# Mutating an antibody Fv against the toxin CcdB

Target, toxin CcdB from Sphingomonadales: MARLDVHRQPDGALVLDCQADILSGLNTRLVVPLLPPDEAPAVAADRLNPKFEIEGETVIMFTQFASAMPIRELGTPIVSLAKEHSAIMNALDMLLTGY

Starting Fv, numbered sequentially along each chain: VH: QVQLQQSGPRLVRPSQTLSLTCAISGDKLPRRNIAWSWIRQSPSRGLEWLGRTYYKGSWSNDYAVSVKSRITVNPDTSRNQFTLQLNSVTPEDTALYYCARDFKYGEYVFADYWGQGTLVTVSS VL: QSALTQPASVSGSPGQSITISCTGTSSDVGGGNLVTWYQQHPDKAPKVLLYYTSYRYSGVSSRFSGSKSGNTASLTISGLQAEDQADYHCSSVAGNLRLVFGGGTKLTVL

Nothing here was measured experimentally; both the structures and the binding effects are computational predictions.

1. What does VH Y108F do in CDR-H3? It is predicted to be harmless. Tyr108 has no stable contact with the target, whereas Phe108 rests against target Phe65. The added aromatic contact brings no clear advantage, so the starting design remains the incumbent, the best design so far and the basis for the next round.

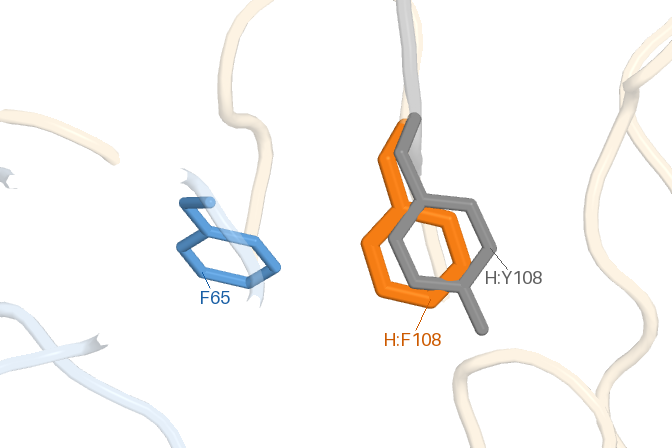
VH Y108F is shown with target Phe65, with the old side chain in gray, the new one in orange and the target in blue. Here and below, any dashes link polar atoms that lie close in one sampled model; some don't hold up in repeat predictions, and the text doesn't count them.

2. How does VH R32I fare in CDR-H1? It is expected to hurt badly. Arg32 hydrogen-bonds to the backbone of target Asp11, lies against Gly12 and Ala13, and forms a salt bridge with Glu39. With isoleucine, the complex cannot be modelled reliably, probably because a short hydrocarbon side chain cannot replace those polar interactions. Arg32 stays.

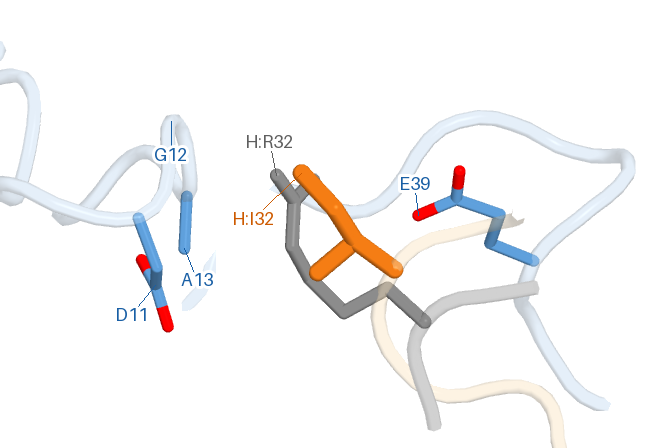
VH R32I is shown with target Asp11, Gly12, Ala13 and Glu39.

3. What follows from VH Y105F in CDR-H3? The variant is a poorer predicted binder and is dropped. Both rings contact target Pro33 and Phe65, but elsewhere the backbone hydrogen bond between VL Ser58 and target Ala42 disappears. Removing the hydroxyl may shift how the Fv sits, though the local contacts do not show how.

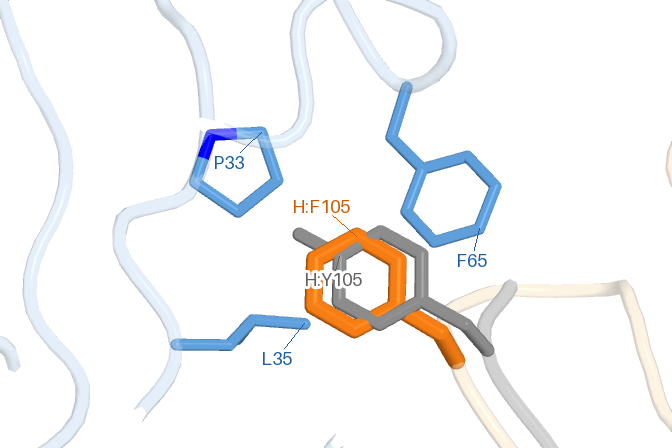
VH Y105F is shown with target Pro33, Leu35 and Phe65.

4. What happens with VH R32Y/N33L? The pair is predicted to be very harmful and is rejected. Arg32 normally reaches target Asp11 and Glu39, while VH Asn33 hydrogen-bonds to the Glu39 backbone. The variant has no dependable binding orientation. Losing arginine could be enough, as in round 2, so the effect of leucine is unknown.

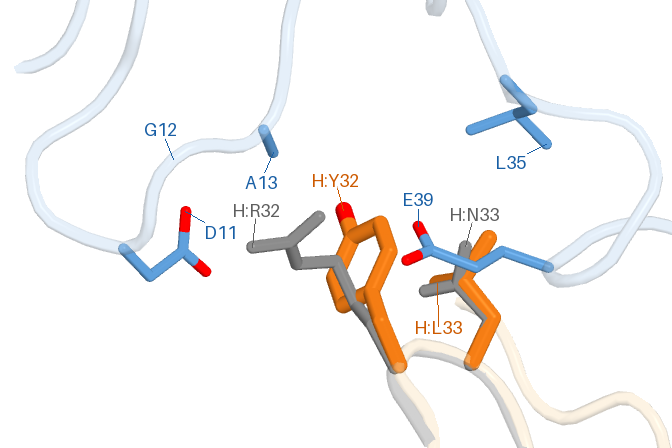
VH R32Y/N33L is laid onto the incumbent's pose, with target Asp11, Gly12, Ala13, Leu35 and Glu39.

5. Does VL Y57M in CDR-L2 change anything? It is expected to make little difference. Tyr57 touches target Pro41 and Ala42; methionine keeps only Pro41, while VL Tyr51 gains contact with target Val43. The changes may offset each other, and a ring seems optional here. The incumbent stands.

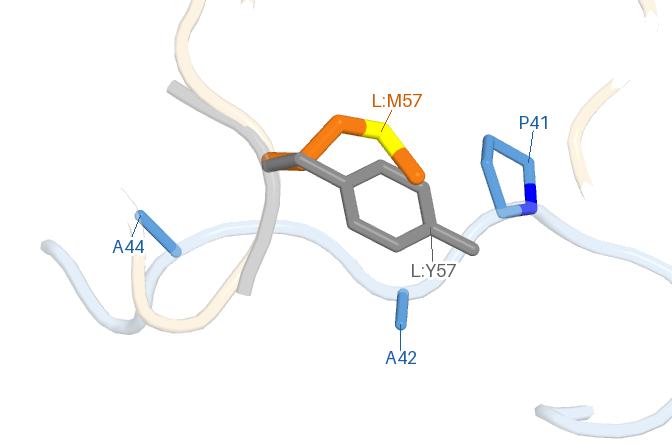
VL Y57M is shown with target Pro41, Ala42 and Ala44.

6. What is the effect of VH R32G/VL S58K? This is a much poorer predicted binder, and it is discarded. Glycine removes the side chain that reached target Asp11 and Glu39, and lysine replaces a serine that sits against target Ala42, bonded backbone to backbone. No reliable complex emerges. The arginine loss is a likely cause, but the mutations are not separated.

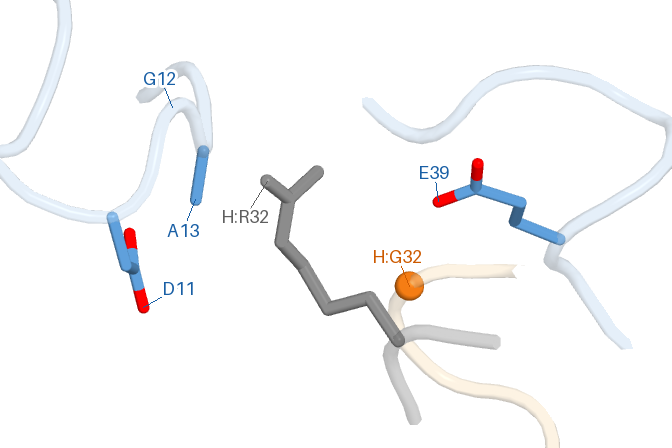
VH R32G is shown with target Asp11, Gly12, Ala13 and Glu39.

7. How about VH N33K/VL S58Y? Together they are expected to hurt severely. The original residues hydrogen-bond to the target backbone at Glu39 and Ala42, respectively, and the variant cannot be placed with confidence. Larger side chains might disturb either close approach, but which matters is unclear. Neither is kept.

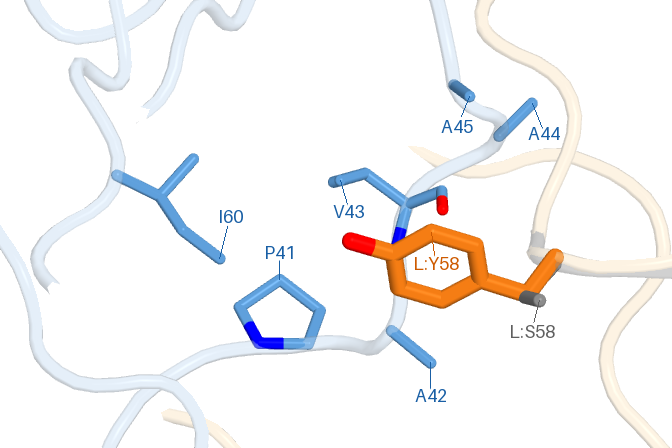
VL S58Y is laid onto the incumbent's pose, with target Pro41, Ala42, Val43, Ala44, Ala45 and Ile60.

8. Where does VH R32H/R101Y with VL Y57W lead? The combination is predicted to be strongly harmful and is set aside. In the incumbent, VH Arg101 only grazes target Asp38 and Ala40, and VL Tyr57 meets target Pro41 and Ala42. The variant's contacts cannot be assigned reliably. Histidine is shorter than arginine and mostly uncharged, so it plausibly fails to replace VH Arg32, though the other mutations may contribute.

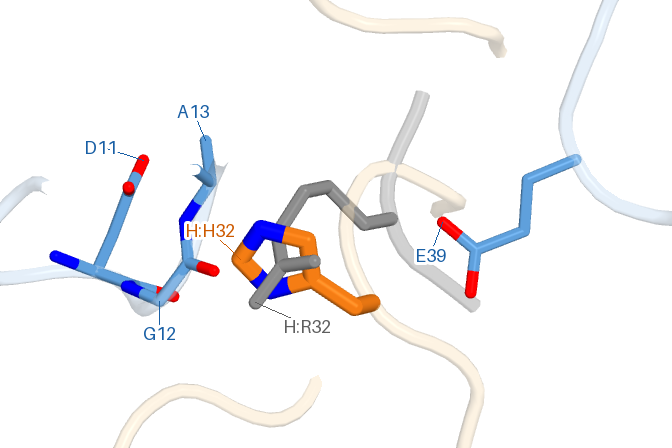
VH R32H is shown with target Asp11, Gly12, Ala13 and Glu39.

9. What comes of VH N33Y/D112E with VL N96G? The set is predicted to be helpful and becomes the incumbent. Where Asn33 only bonded to the backbone of target Glu39, Tyr33 lies against target Leu35, Pro36 and Glu39 and bonds to Glu39 through its own backbone. Asp112 merely brushed target Pro41, but the longer Glu112 hydrogen-bonds to the Ala42 backbone. VL position 96 makes no lasting contact either way. Elsewhere, VH Ile34 meets target Glu39, VL Tyr51 meets target Val43, and VH Arg31 loses its packing against target Asp38. VH Arg32 trades its salt bridge and packing with Glu39 for a backbone hydrogen bond, so that bridge appears dispensable here. Covering nonpolar surface and adding hydrogen bonds may explain the gain, but no single mutation can be credited.

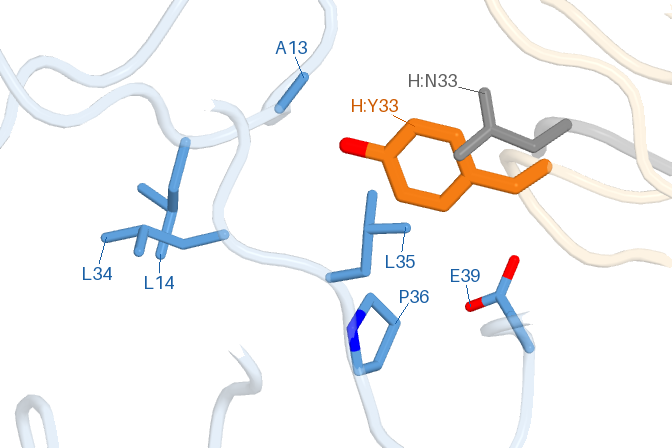
VH N33Y is shown with target Ala13, Leu14, Leu34, Leu35, Pro36 and Glu39.

10. Does VH P30I in CDR-H1 matter? It is expected to help, and it is carried forward. Neither residue holds a contact with the target, although VL Tyr52 regains packing against target Gln64. Replacing proline may let the loop settle more favorably, but the contacts offer no direct explanation.

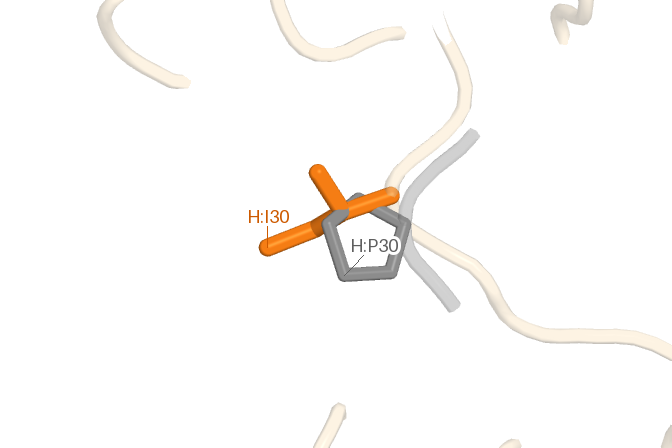
VH P30I is shown, with no target residue close enough to draw.

11. How does VH R31K/VL G95P compare? The pair is predicted to be harmless, without displacing the incumbent. Lys31, like arginine, forms a salt bridge with target Asp38 and touches Glu39, suggesting that either positive side chain serves. VL position 95, in CDR-L3, has no persistent target contact before or after.

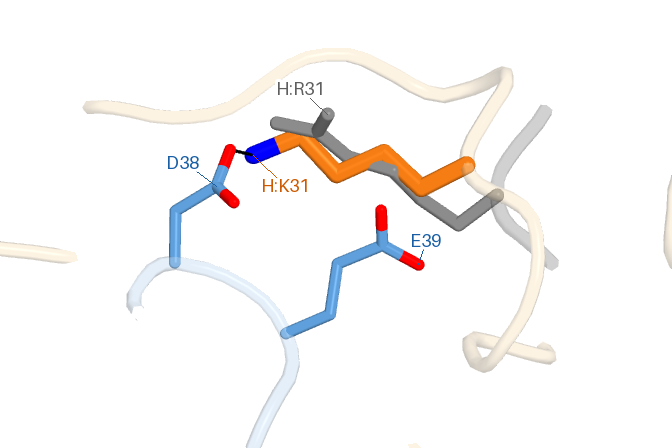
VH R31K is shown with target Asp38 and Glu39.

12. What does VH I34L/F103T with VL Y52I produce? It gives a far poorer predicted binder, which is rejected. Phe103 spans target Leu35, Pro41 and Phe65, whereas threonine reaches only Pro41. VH Leu34 nearly loses the contact isoleucine had with target Glu39, and VH Tyr33 loses its backbone bond there. VL Ile52 still touches target Gln64 and Phe65 but lacks tyrosine's hydrogen bond to the Gln64 backbone. Uncovering the hydrophobic patch and losing these bonds may both contribute.

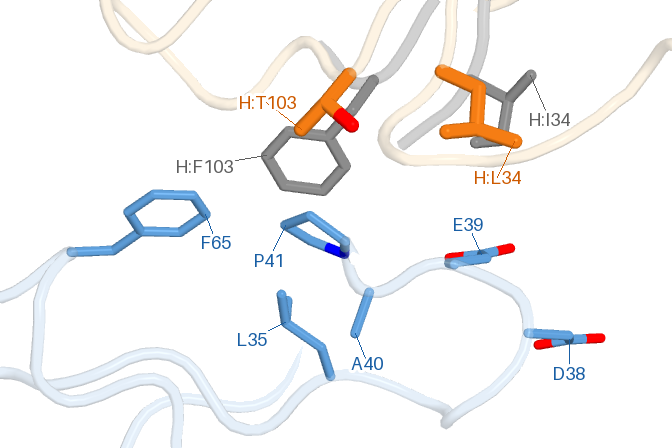
VH I34L/F103T is shown with target Leu35, Asp38, Glu39, Ala40, Pro41 and Phe65.

13. And VH R101Q/Y105M with VL Y55D? These mutations are expected to hurt greatly, so the incumbent holds. By now, Arg101 hydrogen-bonds to the backbone of target Asp38, while Tyr105 covers target Pro33 and Phe65 and Tyr55 covers target Leu48 and Gln64. The variant yields no trustworthy complex. Removing rings and placing a charge beside leucine could be costly, as could shortening the arginine.

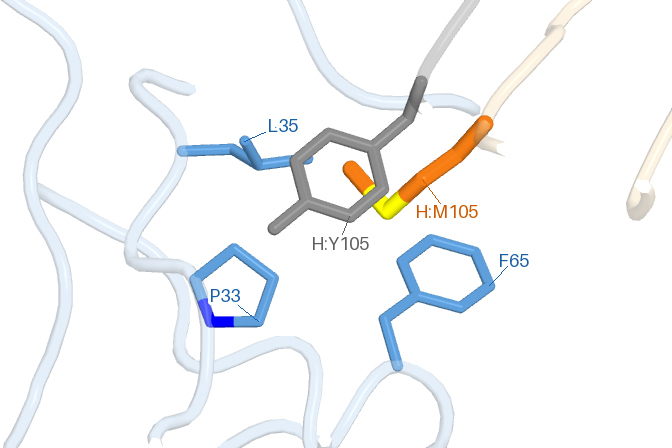
VH Y105M is shown with target Pro33, Leu35 and Phe65.

14. What results from VH S60N/VL T53A? The variant is a better predicted binder and takes over as incumbent. Neither position, in CDR-H2 and CDR-L2 respectively, steadily touches the target before or after, but VL Tyr51 gains contact with target Phe62. The benefit is presumably indirect and cannot be assigned to either mutation.

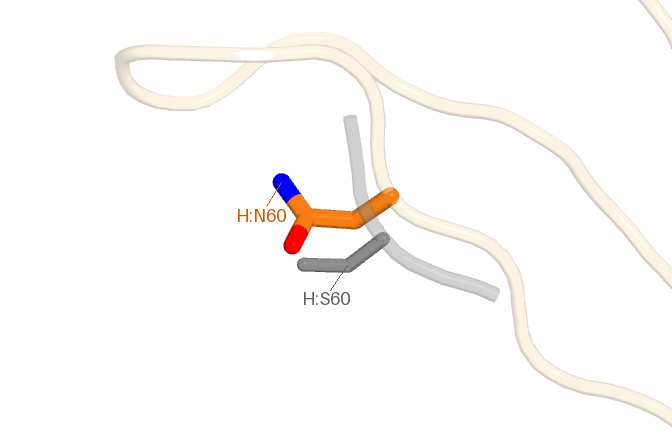
VH S60N is shown, with no target residue close enough to draw.

15. What does VH R31K do alone? It is predicted to be neutral. The salt bridge to target Asp38 and the contact with Glu39 both persist, as in round 11, which suggests that charge matters more than arginine's shape. The incumbent keeps Arg31.

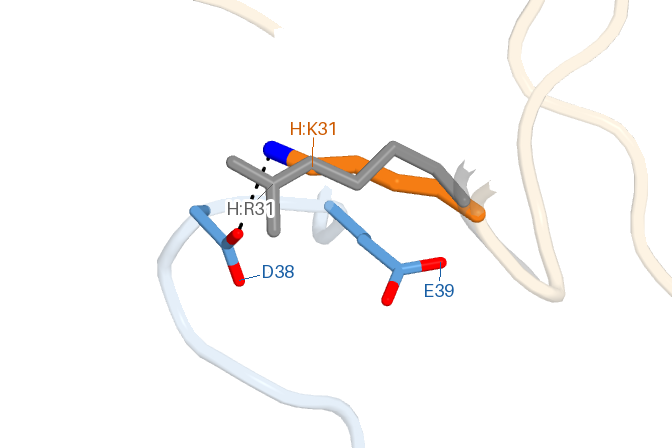
VH R31K is shown beside target Asp38 and Glu39.

16. How does VH R31H/R101A turn out? It is predicted to be very harmful and is not adopted. Both arginines engage target Asp38, Arg31 through a salt bridge and Arg101 through a hydrogen bond to its backbone. Without them, no convincing binding arrangement is found. Histidine and alanine probably cannot maintain that grip, though their separate effects are unknown.

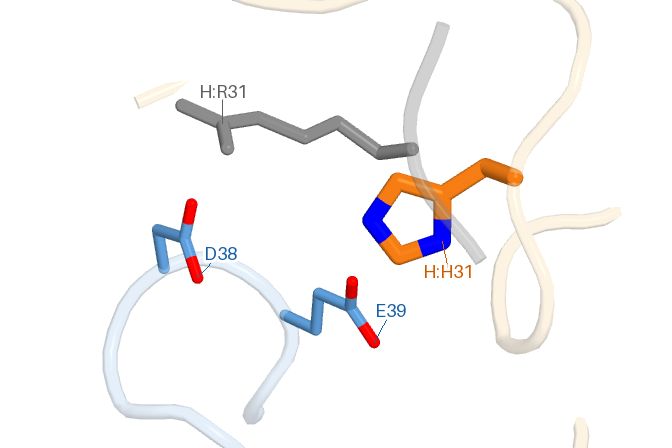
VH R31H is shown with target Asp38 and Glu39.

The best design is the incumbent from round 14, carrying VH P30I/N33Y/S60N/D112E and VL T53A/N96G. It is a far better predicted binder than the start, with a confidently modelled interface.

Its sequence: VH: QVQLQQSGPRLVRPSQTLSLTCAISGDKLIRRYIAWSWIRQSPSRGLEWLGRTYYKGSWNNDYAVSVKSRITVNPDTSRNQFTLQLNSVTPEDTALYYCARDFKYGEYVFAEYWGQGTLVTVSS VL: QSALTQPASVSGSPGQSITISCTGTSSDVGGGNLVTWYQQHPDKAPKVLLYYASYRYSGVSSRFSGSKSGNTASLTISGLQAEDQADYHCSSVAGGLRLVFGGGTKLTVL

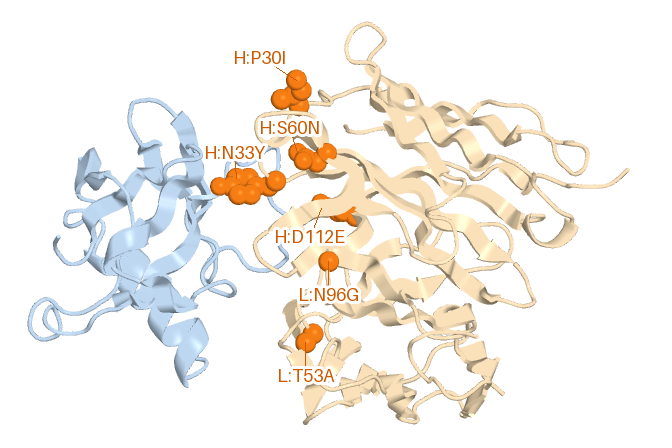
The whole final complex is shown with the target in pale blue, the binder in pale orange and the side chains that differ from the start as orange spheres.

At the target's acidic loops, the predictions favor positive side chains: arginine or lysine at VH 31 for target Asp38, and arginine at VH 32 for the target stretch from Asp11 to Ala13. VH Arg101 also holds the Asp38 backbone, though it is never mutated alone.

Over the target's nonpolar surface, they favor aromatic rings. VH Tyr33, Phe103, Tyr105 and Phe110 together cover target Pro33, Leu35, Pro36, Pro41 and Phe65, while VL Tyr51, Tyr52 and Tyr55 cover target Leu48, Phe62, Gln64 and Phe65. VH Glu112 and VL Ser58 hydrogen-bond to the backbone of target Ala42. Phenylalanine at VH 108 and methionine at VL 57 are tolerated, and mutations outside the contact surface can improve predicted binding.

The predictions argue most directly against replacing VH Arg32 or removing the hydroxyl of VH Tyr105. On the less specific evidence of combined mutations, they also disfavor stripping positive charge from around target Asp38, shrinking VH Phe103, putting an acid at VL 55 or enlarging VL Ser58.